# Editing an antibody Fv against a HEAT repeat protein

The surface covered by the binder was a largely polar patch of helices and loops, rich in acidic side chains, on a HEAT repeat domain-containing protein from Bacteroidota. All structures were predicted and every statement about binding was inferred from them, with nothing measured.

Target sequence: MKEQLDAIKKLLFDSCRATADYAVDLLLKKPELLAGFETLAFSDNYPFDMRSSNVIEKADEIKHGFAADMIPRIVQHLTLFKSDGPRRQFLRMLARYVHEIDEDYTGILYDACFEFACDPAQPVAVRHNALLVIGKLCVRYPDLKNEIYSALELRSNDEHGPFGAWLKAFLVADHGNVAKK

Starting Fv: VH: DVQLQESGPSLVKPSQTLSLTCSVTGDSITSESWSWIRKFPGNRLEYMGYVTLRGRTRYNPSLKSRISITRDTSKNQYYLDLNSVTTEDTATYYCANKKGSYWGQGTLVTVSA VL: DIVLTQSPATLSVTPGNSVSLSCRASQSVEGNLHWYQQKSHESPRLLIKYVSNLESGIPSRFRGRGRGTRFRLSINSVETEDFGMYFCQQRYGFPYTFGGGTKLEIK

The two are predicted to dock like this:
């Protein structure tokens, strides 16, 4: 395990797209490496936590289901990541799985995403991805949509600038159509 | 190595409750979600429902008022109760984890007078 | 409920030949489509998860493909151990459902 982690760190020697693309291709060809990438993504060891989470998310985007077994651990750790990279990438991944996330985790996921979307200290990409997840939760739980939207609308009264505009647009959009495909 | 084994009666009379036990070894039942699936004569599979890591349940609406899935974490077992059975409930009953990677060997339950 | 329609119902093949089995969903299940094998007097065995992801220990002659509503399971160079029933399952929408199965039998 330590030797695998050291090899992955050497593989992820910079943040260039070519480096990430090579790592994604290698991970897809050698799925056994996923455990090492996961360890680094959860390590709070910048920049490897960011770089590893990016590789995992891209591999799962290319091959749907590739990292699906990680979902419970990701949901439970969302508020514990110290850097923005893993949070941003894993929210993007989770948006693909909202329909199948176990009921034990959907409340935890909602609570985390609501706080991220409404926290001006979070980067816009994290807040935006949190809103995408909330939209998909409303599709899955339509009986809760009005309550969720009312709670977000109350918070939007204090929001100004580009995110405030996005939040208001989100609230008026018909999310019967999933915002991202 | 995780193993599942169903146990219970092989014959149940109409209107009675079918009760089955799944015994899990090699892992804690609190580490995954666990399901009951049945296979009718003629190879039709039906997903009956599941119980989650924290004990929440979800049931196939076709069985809603008749089905109960419970568990006993101290025995590492989970259970199926199916009330008011008819001959149409004759099937092989399987326990499995929700992901479908582990299955019990199945138990044939016949509902007959 | 999401209906999965498998075809053909029965497929006769000589060992060494290749086959392809079809599963069609009544609505999109995106990539949440899984394949099982069940031999006589055995429990179902997971072959492929999420359309194309081969389960550990499953031979590489098994391959899955598809998207949305149309899915296929291919077996290159069928071996005698491959005969039995094959089921697709969706876990996109509850209740989760299975296809009616394809019986793979010796010609």

Heavy- and light-chain residues carry the prefixes H: and L:, and target residues carry none. Numbering is sequential along each chain and follows no antibody scheme.

In the starting model, the heavy chain faced D69 and the acidic run of D102, E103 and D104. The light chain covered K63, H64, G65, A68, Y97, H99 and E100. Each variant was built from and compared with the reference, the best design at that point.

## H:T52Y + L:S52W

The H:T52Y + L:S52W variant's predicted grip was far looser than before. H:T52, in CDR-H2, had rested against D102 and D104 and hydrogen-bonded to D104, while L:S52, in CDR-L2, only grazed K63. The variant could not be placed reliably on the target. Large rings may have crowded sites that had held small hydroxyl-bearing side chains.

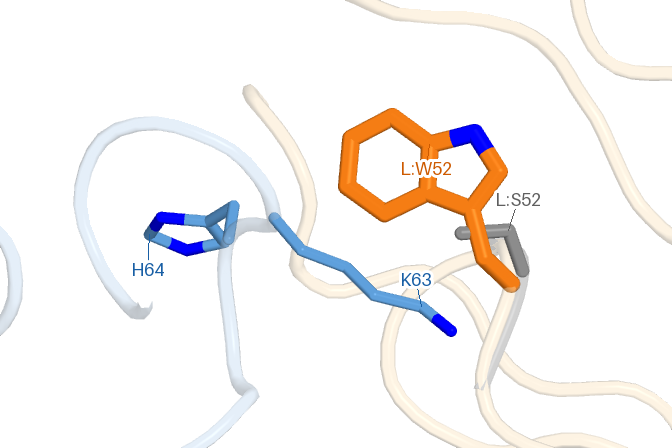
L:S52W near K63 and H64, overlaid on the earlier design's pose, with the old side chain gray, the new one orange and target residues blue. The close-ups each come from a single predicted structure, whose polar contacts are dashed; some don't hold up in repeat predictions, and the text doesn't count them.

## H:K99Y + L:Y50Q + L:Y92W

H:K99Y + L:Y50Q + L:Y92W was a large predicted loss for binding. H:K99, in CDR-H3, had formed a salt bridge with D69. L:Y50, in CDR-L2, had lain against H64, G65, A68, Y97 and E100, hydrogen-bonding to the last, and L:Y92, in CDR-L3, had leaned on H99. No dependable arrangement emerged, plausibly because a charge pair and a broad aromatic contact were removed together.

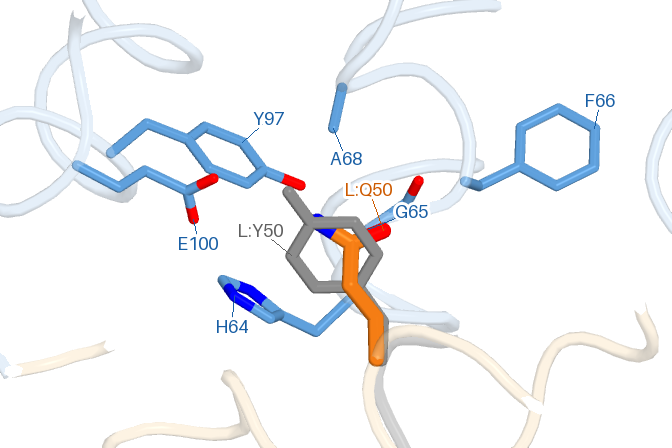
L:Y50Q among H64, G65, F66, A68, Y97 and E100, overlaid on the earlier pose.

## H:R56G + L:Y92W

When H:R56G + L:Y92W was applied, contact with the target was expected to weaken. H:R56, in CDR-H2, had hydrogen-bonded to the E103 backbone, whereas glycine made no lasting contact. L:W92 still lay against H99 and added a hydrogen bond to it involving the backbone, and H:L53 newly met Y105. These additions apparently did not offset the missing side chain at H:56, although neither edit was tested alone.

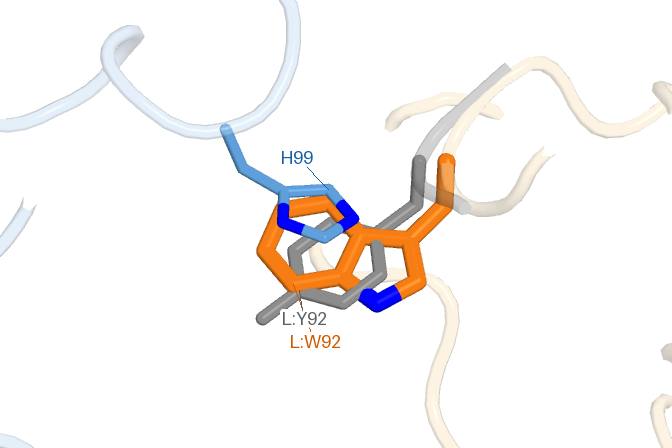
L:Y92W beside H99.

## H:Y50M + H:K98R

With H:Y50M + H:K98R, the modelled hold on the target loosened sharply. H:Y50, in CDR-H2, had both rested against E103 and hydrogen-bonded to it, and H:K98, in CDR-H3, had paired with D102. The new complex was too uncertain to interpret. Methionine lacks the tyrosine hydroxyl, and arginine keeps the charge in a bulkier group, so either could have disturbed the fit.

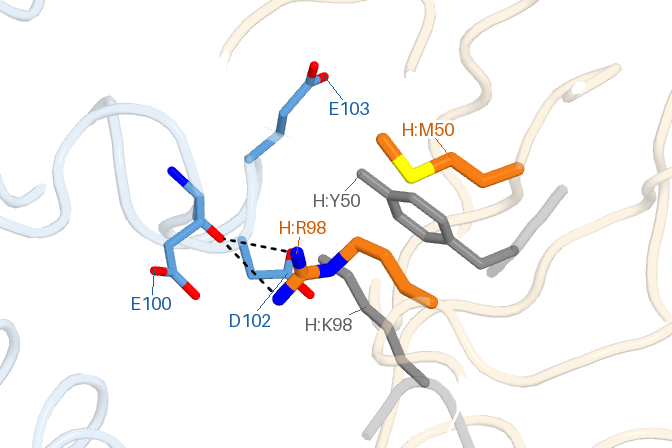
H:K98R and H:Y50M with E100, D102 and E103.

## H:R54V + H:R58L + L:R91S

For H:R54V + H:R58L + L:R91S, the computed verdict was a heavy loss. In CDR-H2, H:R54 had lain against D104 with a backbone hydrogen bond to it, and H:R58 had formed a salt bridge with E103 despite the like charge of R140 nearby. L:R91, in CDR-L3, only brushed E100. No reliable pose was found. Removing three positive charges probably suited this acidic surface poorly.

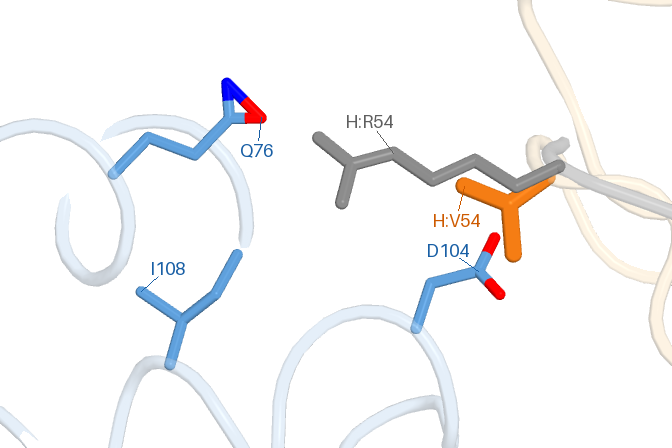
H:R54V near Q76, D104 and I108, overlaid on the earlier pose.

## H:L53Y + H:R54F + L:Y92Q

Relative to the reference, H:L53Y + H:R54F + L:Y92Q was predicted to bind far worse. H:L53 and H:R54 had both made backbone hydrogen bonds to D104, and L:Y92 had covered H99. The variant's position could not be established. Backbone bonds need no particular side chain, but adjacent rings may have displaced CDR-H2, and glutamine offered H99 no aromatic face.

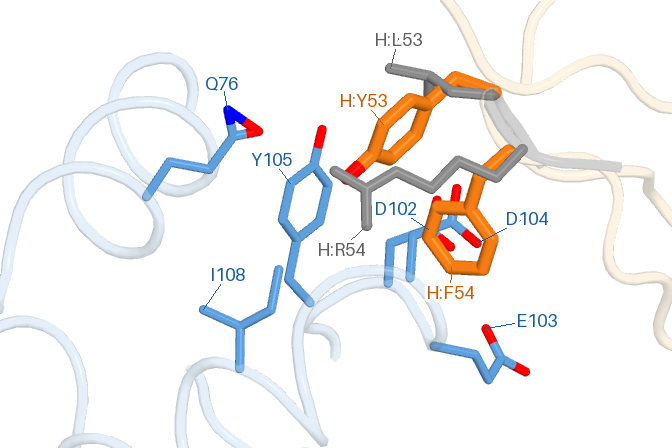
H:R54F and H:L53Y near Q76, D102, E103, D104, Y105 and I108, overlaid on the earlier pose.

## H:L53P + H:R56H

The H:L53P + H:R56H variant's predicted grip was tighter than before, and it became the reference. Proline, which has no backbone NH, gave up the bond to D104 and only skimmed D102 and D104. H:H56 exchanged the arginine's bond to the E103 backbone for close contact with E103 and a hydrogen bond to D104. H:K98 also gained a hydrogen bond to the E100 backbone. Proline may have stiffened the loop while histidine improved its fit, but their contributions could not be separated.

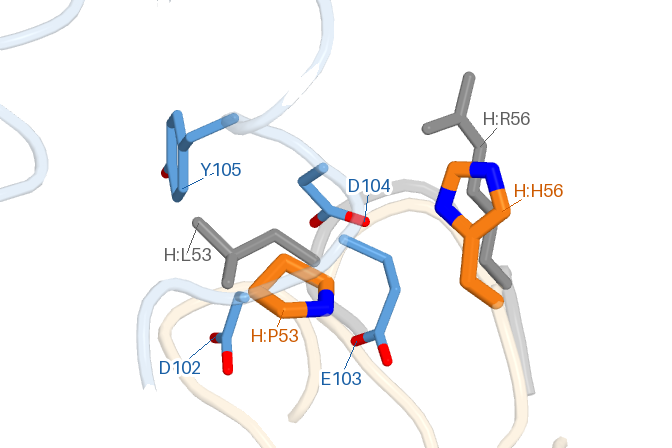
H:R56H and H:L53P with D102, E103, D104 and Y105.

## H:K98R + L:G31D

H:K98R + L:G31D was a severe predicted loss for binding. H:K98 had linked D102 and the E100 backbone, while L:G31, in CDR-L1, lay at the fringe of H64. No trustworthy complex resulted. This second setback involving H:K98R suggested that charge alone was insufficient there, though adding an aspartate near an acidic surface could also have been responsible.

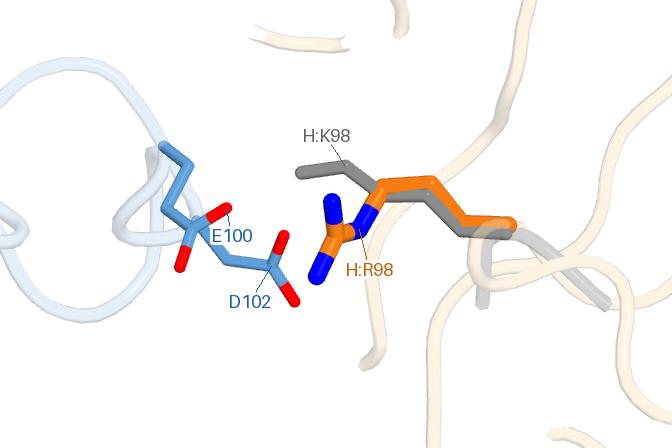
H:K98R with E100 and D102, overlaid on the earlier pose.

## H:Y50N + H:R58F

Once H:Y50N + H:R58F was introduced, contact was expected to weaken greatly. Both original residues had held E103, one through its ring and hydroxyl and the other through charge. The model did not settle on a credible pose. Phenylalanine removed the like charge near R140, but any relief was probably outweighed by stripping E103 of these partners.

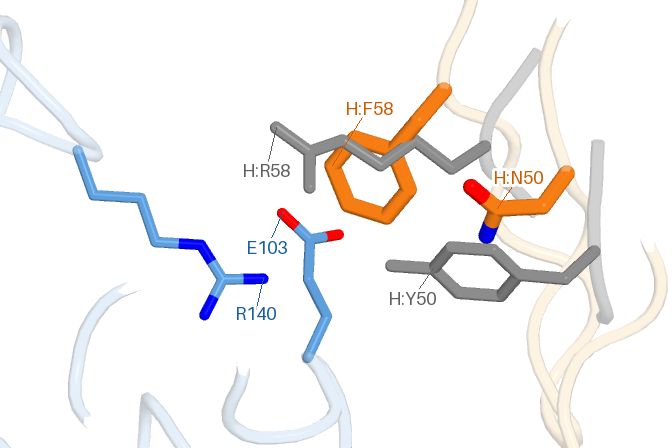
H:R58F and H:Y50N with E103 and R140.

## H:K99T + L:N53V + L:Y92R

With H:K99T + L:N53V + L:Y92R, the computed hold loosened markedly. L:N53, in CDR-L2, had rested against K63 and hydrogen-bonded to the H64 backbone, which a valine side chain cannot do. Threonine could not reproduce the salt bridge from H:K99 to D69, and arginine replaced the ring beside H99. With the binder's placement unresolved, the costliest edit remained unknown.

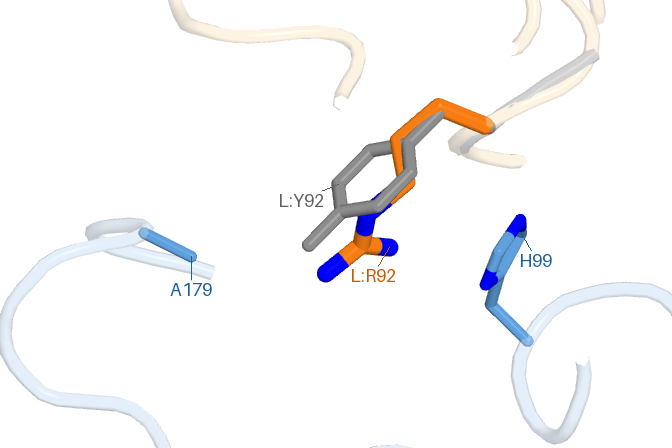
L:Y92R near H99 and A179, overlaid on the earlier pose.

## H:S33T + H:Y50E + L:Y50H

The predicted verdict on H:S33T + H:Y50E + L:Y50H was a large loss. H:S33, in CDR-H1, had hydrogen-bonded to D102, and the tyrosines to E103 and E100, respectively. The new contacts could not be determined. Threonine kept a hydroxyl, but glutamate at H:50 would be expected to repel E103, and histidine offered a shorter reach at L:50.

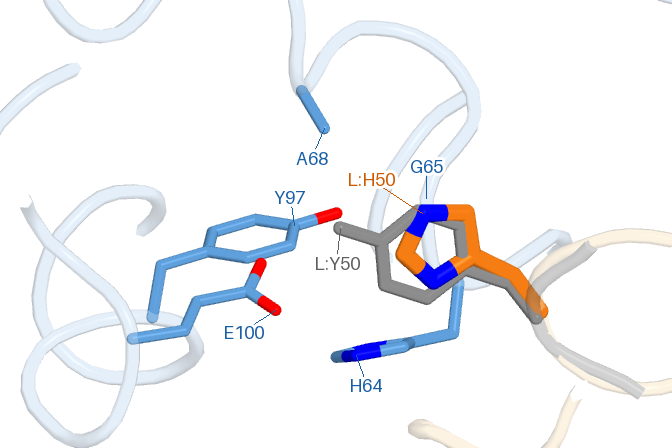
L:Y50H among H64, G65, A68, Y97 and E100, overlaid on the earlier pose.

## H:Y50V + L:Q27F + L:Y50F

Compared with the reference, H:Y50V + L:Q27F + L:Y50F was predicted to bind much worse. L:Q27, in CDR-L1, had made no persistent contact, whereas the tyrosines had donated hydrogen bonds to E103 and E100. No convincing pose was obtained. Phenylalanine preserved the ring at L:50, hinting that the hydroxyl mattered, but the loss of H:Y50 might alone have explained the result.

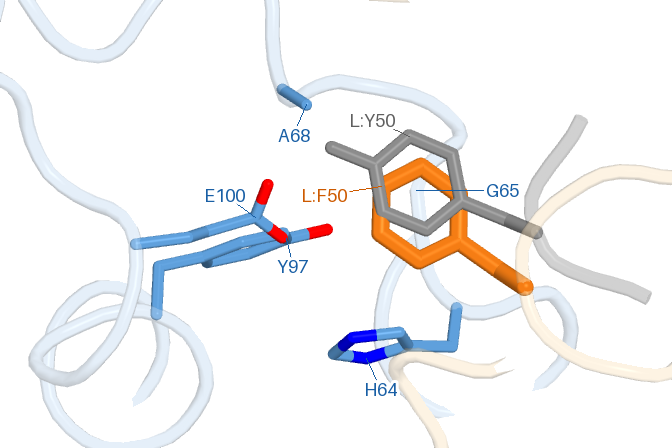
L:Y50F among H64, G65, A68, Y97 and E100.

## H:K98N + L:Y92T

The H:K98N + L:Y92T variant's modelled grip was far looser than before, and its orientation was uncertain. Asparagine lacked the length and charge with which H:K98 had engaged D102 and the E100 backbone. Threonine presented less surface to H99 than tyrosine had. Either change could have undermined this stretch of the interface.

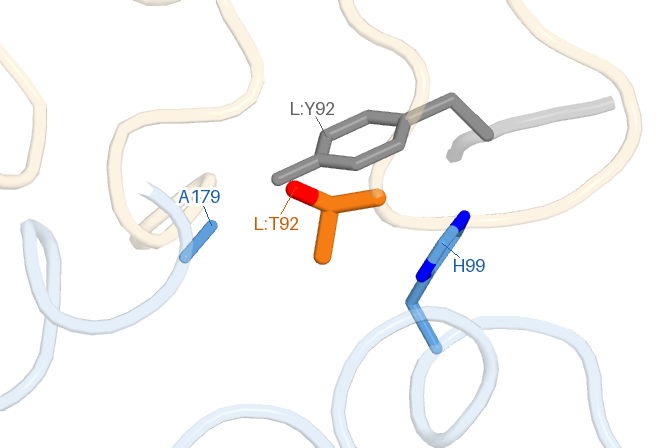
L:Y92T near H99 and A179.

## H:S33N + H:Y50Q

H:S33N + H:Y50Q was a major predicted loss for binding. H:N33 retained the hydrogen bond to D102, but H:Q50 kept no stable contact where tyrosine had held E103. Elsewhere, H:T52 ceased to rest against D102 and H:H56 against E103, and H:K98 lost its bond to the E100 backbone. The tyrosine may therefore have supported neighbouring contacts, although the larger residue at H:33 could also have shifted them.

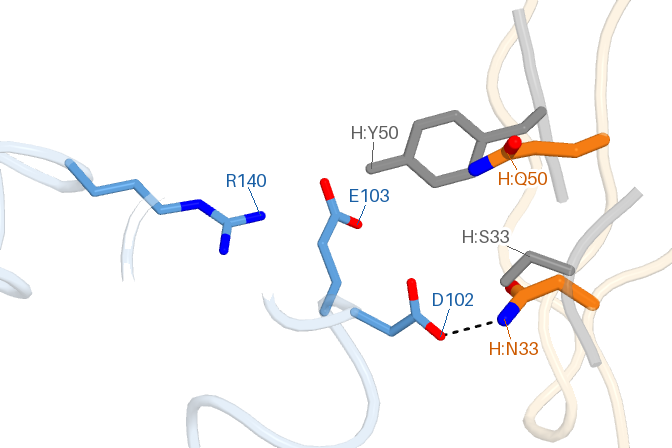
H:Y50Q and H:S33N with D102, E103 and R140.

## H:H56K + L:N32S + L:L54S

When H:H56K + L:N32S + L:L54S was applied, contact was expected to strengthen, and this variant became the reference. H:K56 stayed against E103 and traded the histidine's bond to D104 for one to the E103 backbone. It thus combined close contact with the bond arginine had made, which may explain the gain. In CDR-L1, L:S32 surrendered the asparagine's hydrogen bond to E100 and only grazed H64, H99 and E100. Position L:54, in CDR-L2, had no lasting contact before or after. The contacts showed no benefit from either light-chain edit.

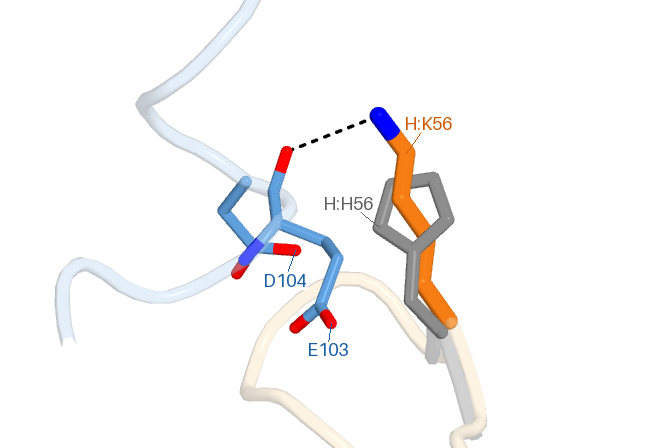
H:H56K with E103 and D104.

## H:S33R + L:S32A + L:Y92R

With H:S33R + L:S32A + L:Y92R, the predicted hold loosened drastically, and no reliable complex was formed. Arginine could in principle pair with D102, but may have been too large for the site from which H:S33 had bonded to it. L:S32 had been marginal to the interface, while L:Y92R again removed the ring beside H99.

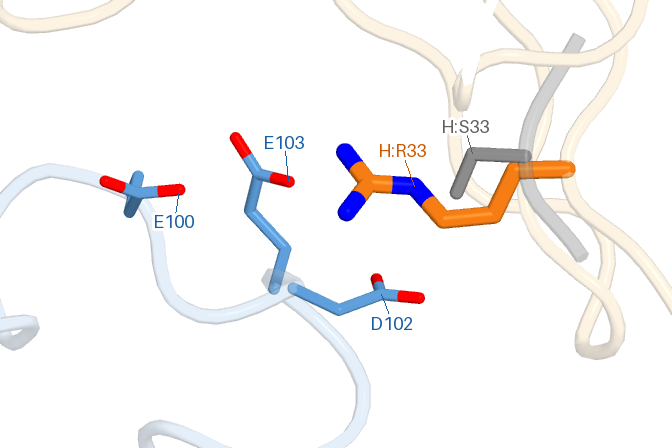
H:S33R with E100, D102 and E103.

## The resulting design

The best design overall came from H:L53P + H:R56H followed by H:H56K + L:N32S + L:L54S. It was predicted to bind far better than the start, with moderate confidence in the modelled interface.

Final Fv: VH: DVQLQESGPSLVKPSQTLSLTCSVTGDSITSESWSWIRKFPGNRLEYMGYVTPRGKTRYNPSLKSRISITRDTSKNQYYLDLNSVTTEDTATYYCANKKGSYWGQGTLVTVSA VL: DIVLTQSPATLSVTPGNSVSLSCRASQSVEGSLHWYQQKSHESPRLLIKYVSNSESGIPSRFRGRGRGTRFRLSINSVETEDFGMYFCQQRYGFPYTFGGGTKLEIK

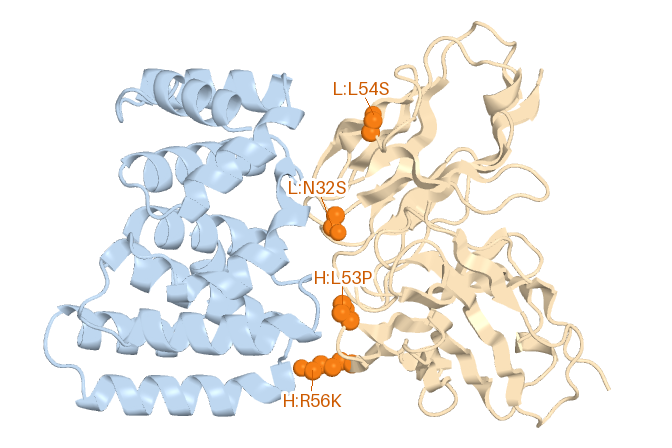
The final complex, with the target pale blue, the binder pale orange and side chains that differ from the start as orange spheres.

## What the predictions favored

The predictions favored meeting the target's acids with positive charges and hydrogen-bond donors of suitable size. D102 was held by H:K98 and the small H:S33, E103 by H:Y50 and H:R58, D104 by H:T52 and H:R54, and D69 by H:K99. In the light chain, L:Y50 covered H64, G65, A68 and Y97 while bonding to E100, L:N53 met K63 and the H64 backbone, and L:Y92 lay against H99.

Gains in predicted binding came with proline at H:53 and a side chain at H:56, histidine and then lysine, that lay against E103 while hydrogen-bonding to the acidic run. The bond from L:32 to E100 appeared dispensable.

The models argued against replacing either position-50 tyrosine, removing the salt bridges, swapping H:K98 even for arginine, leaving H:56 without a side chain, and adding bulk at H:33 or large rings at H:52 to H:54. Because every variant combined edits, these preferences were inferences from recurring patterns and contacts, and none was established for a single residue.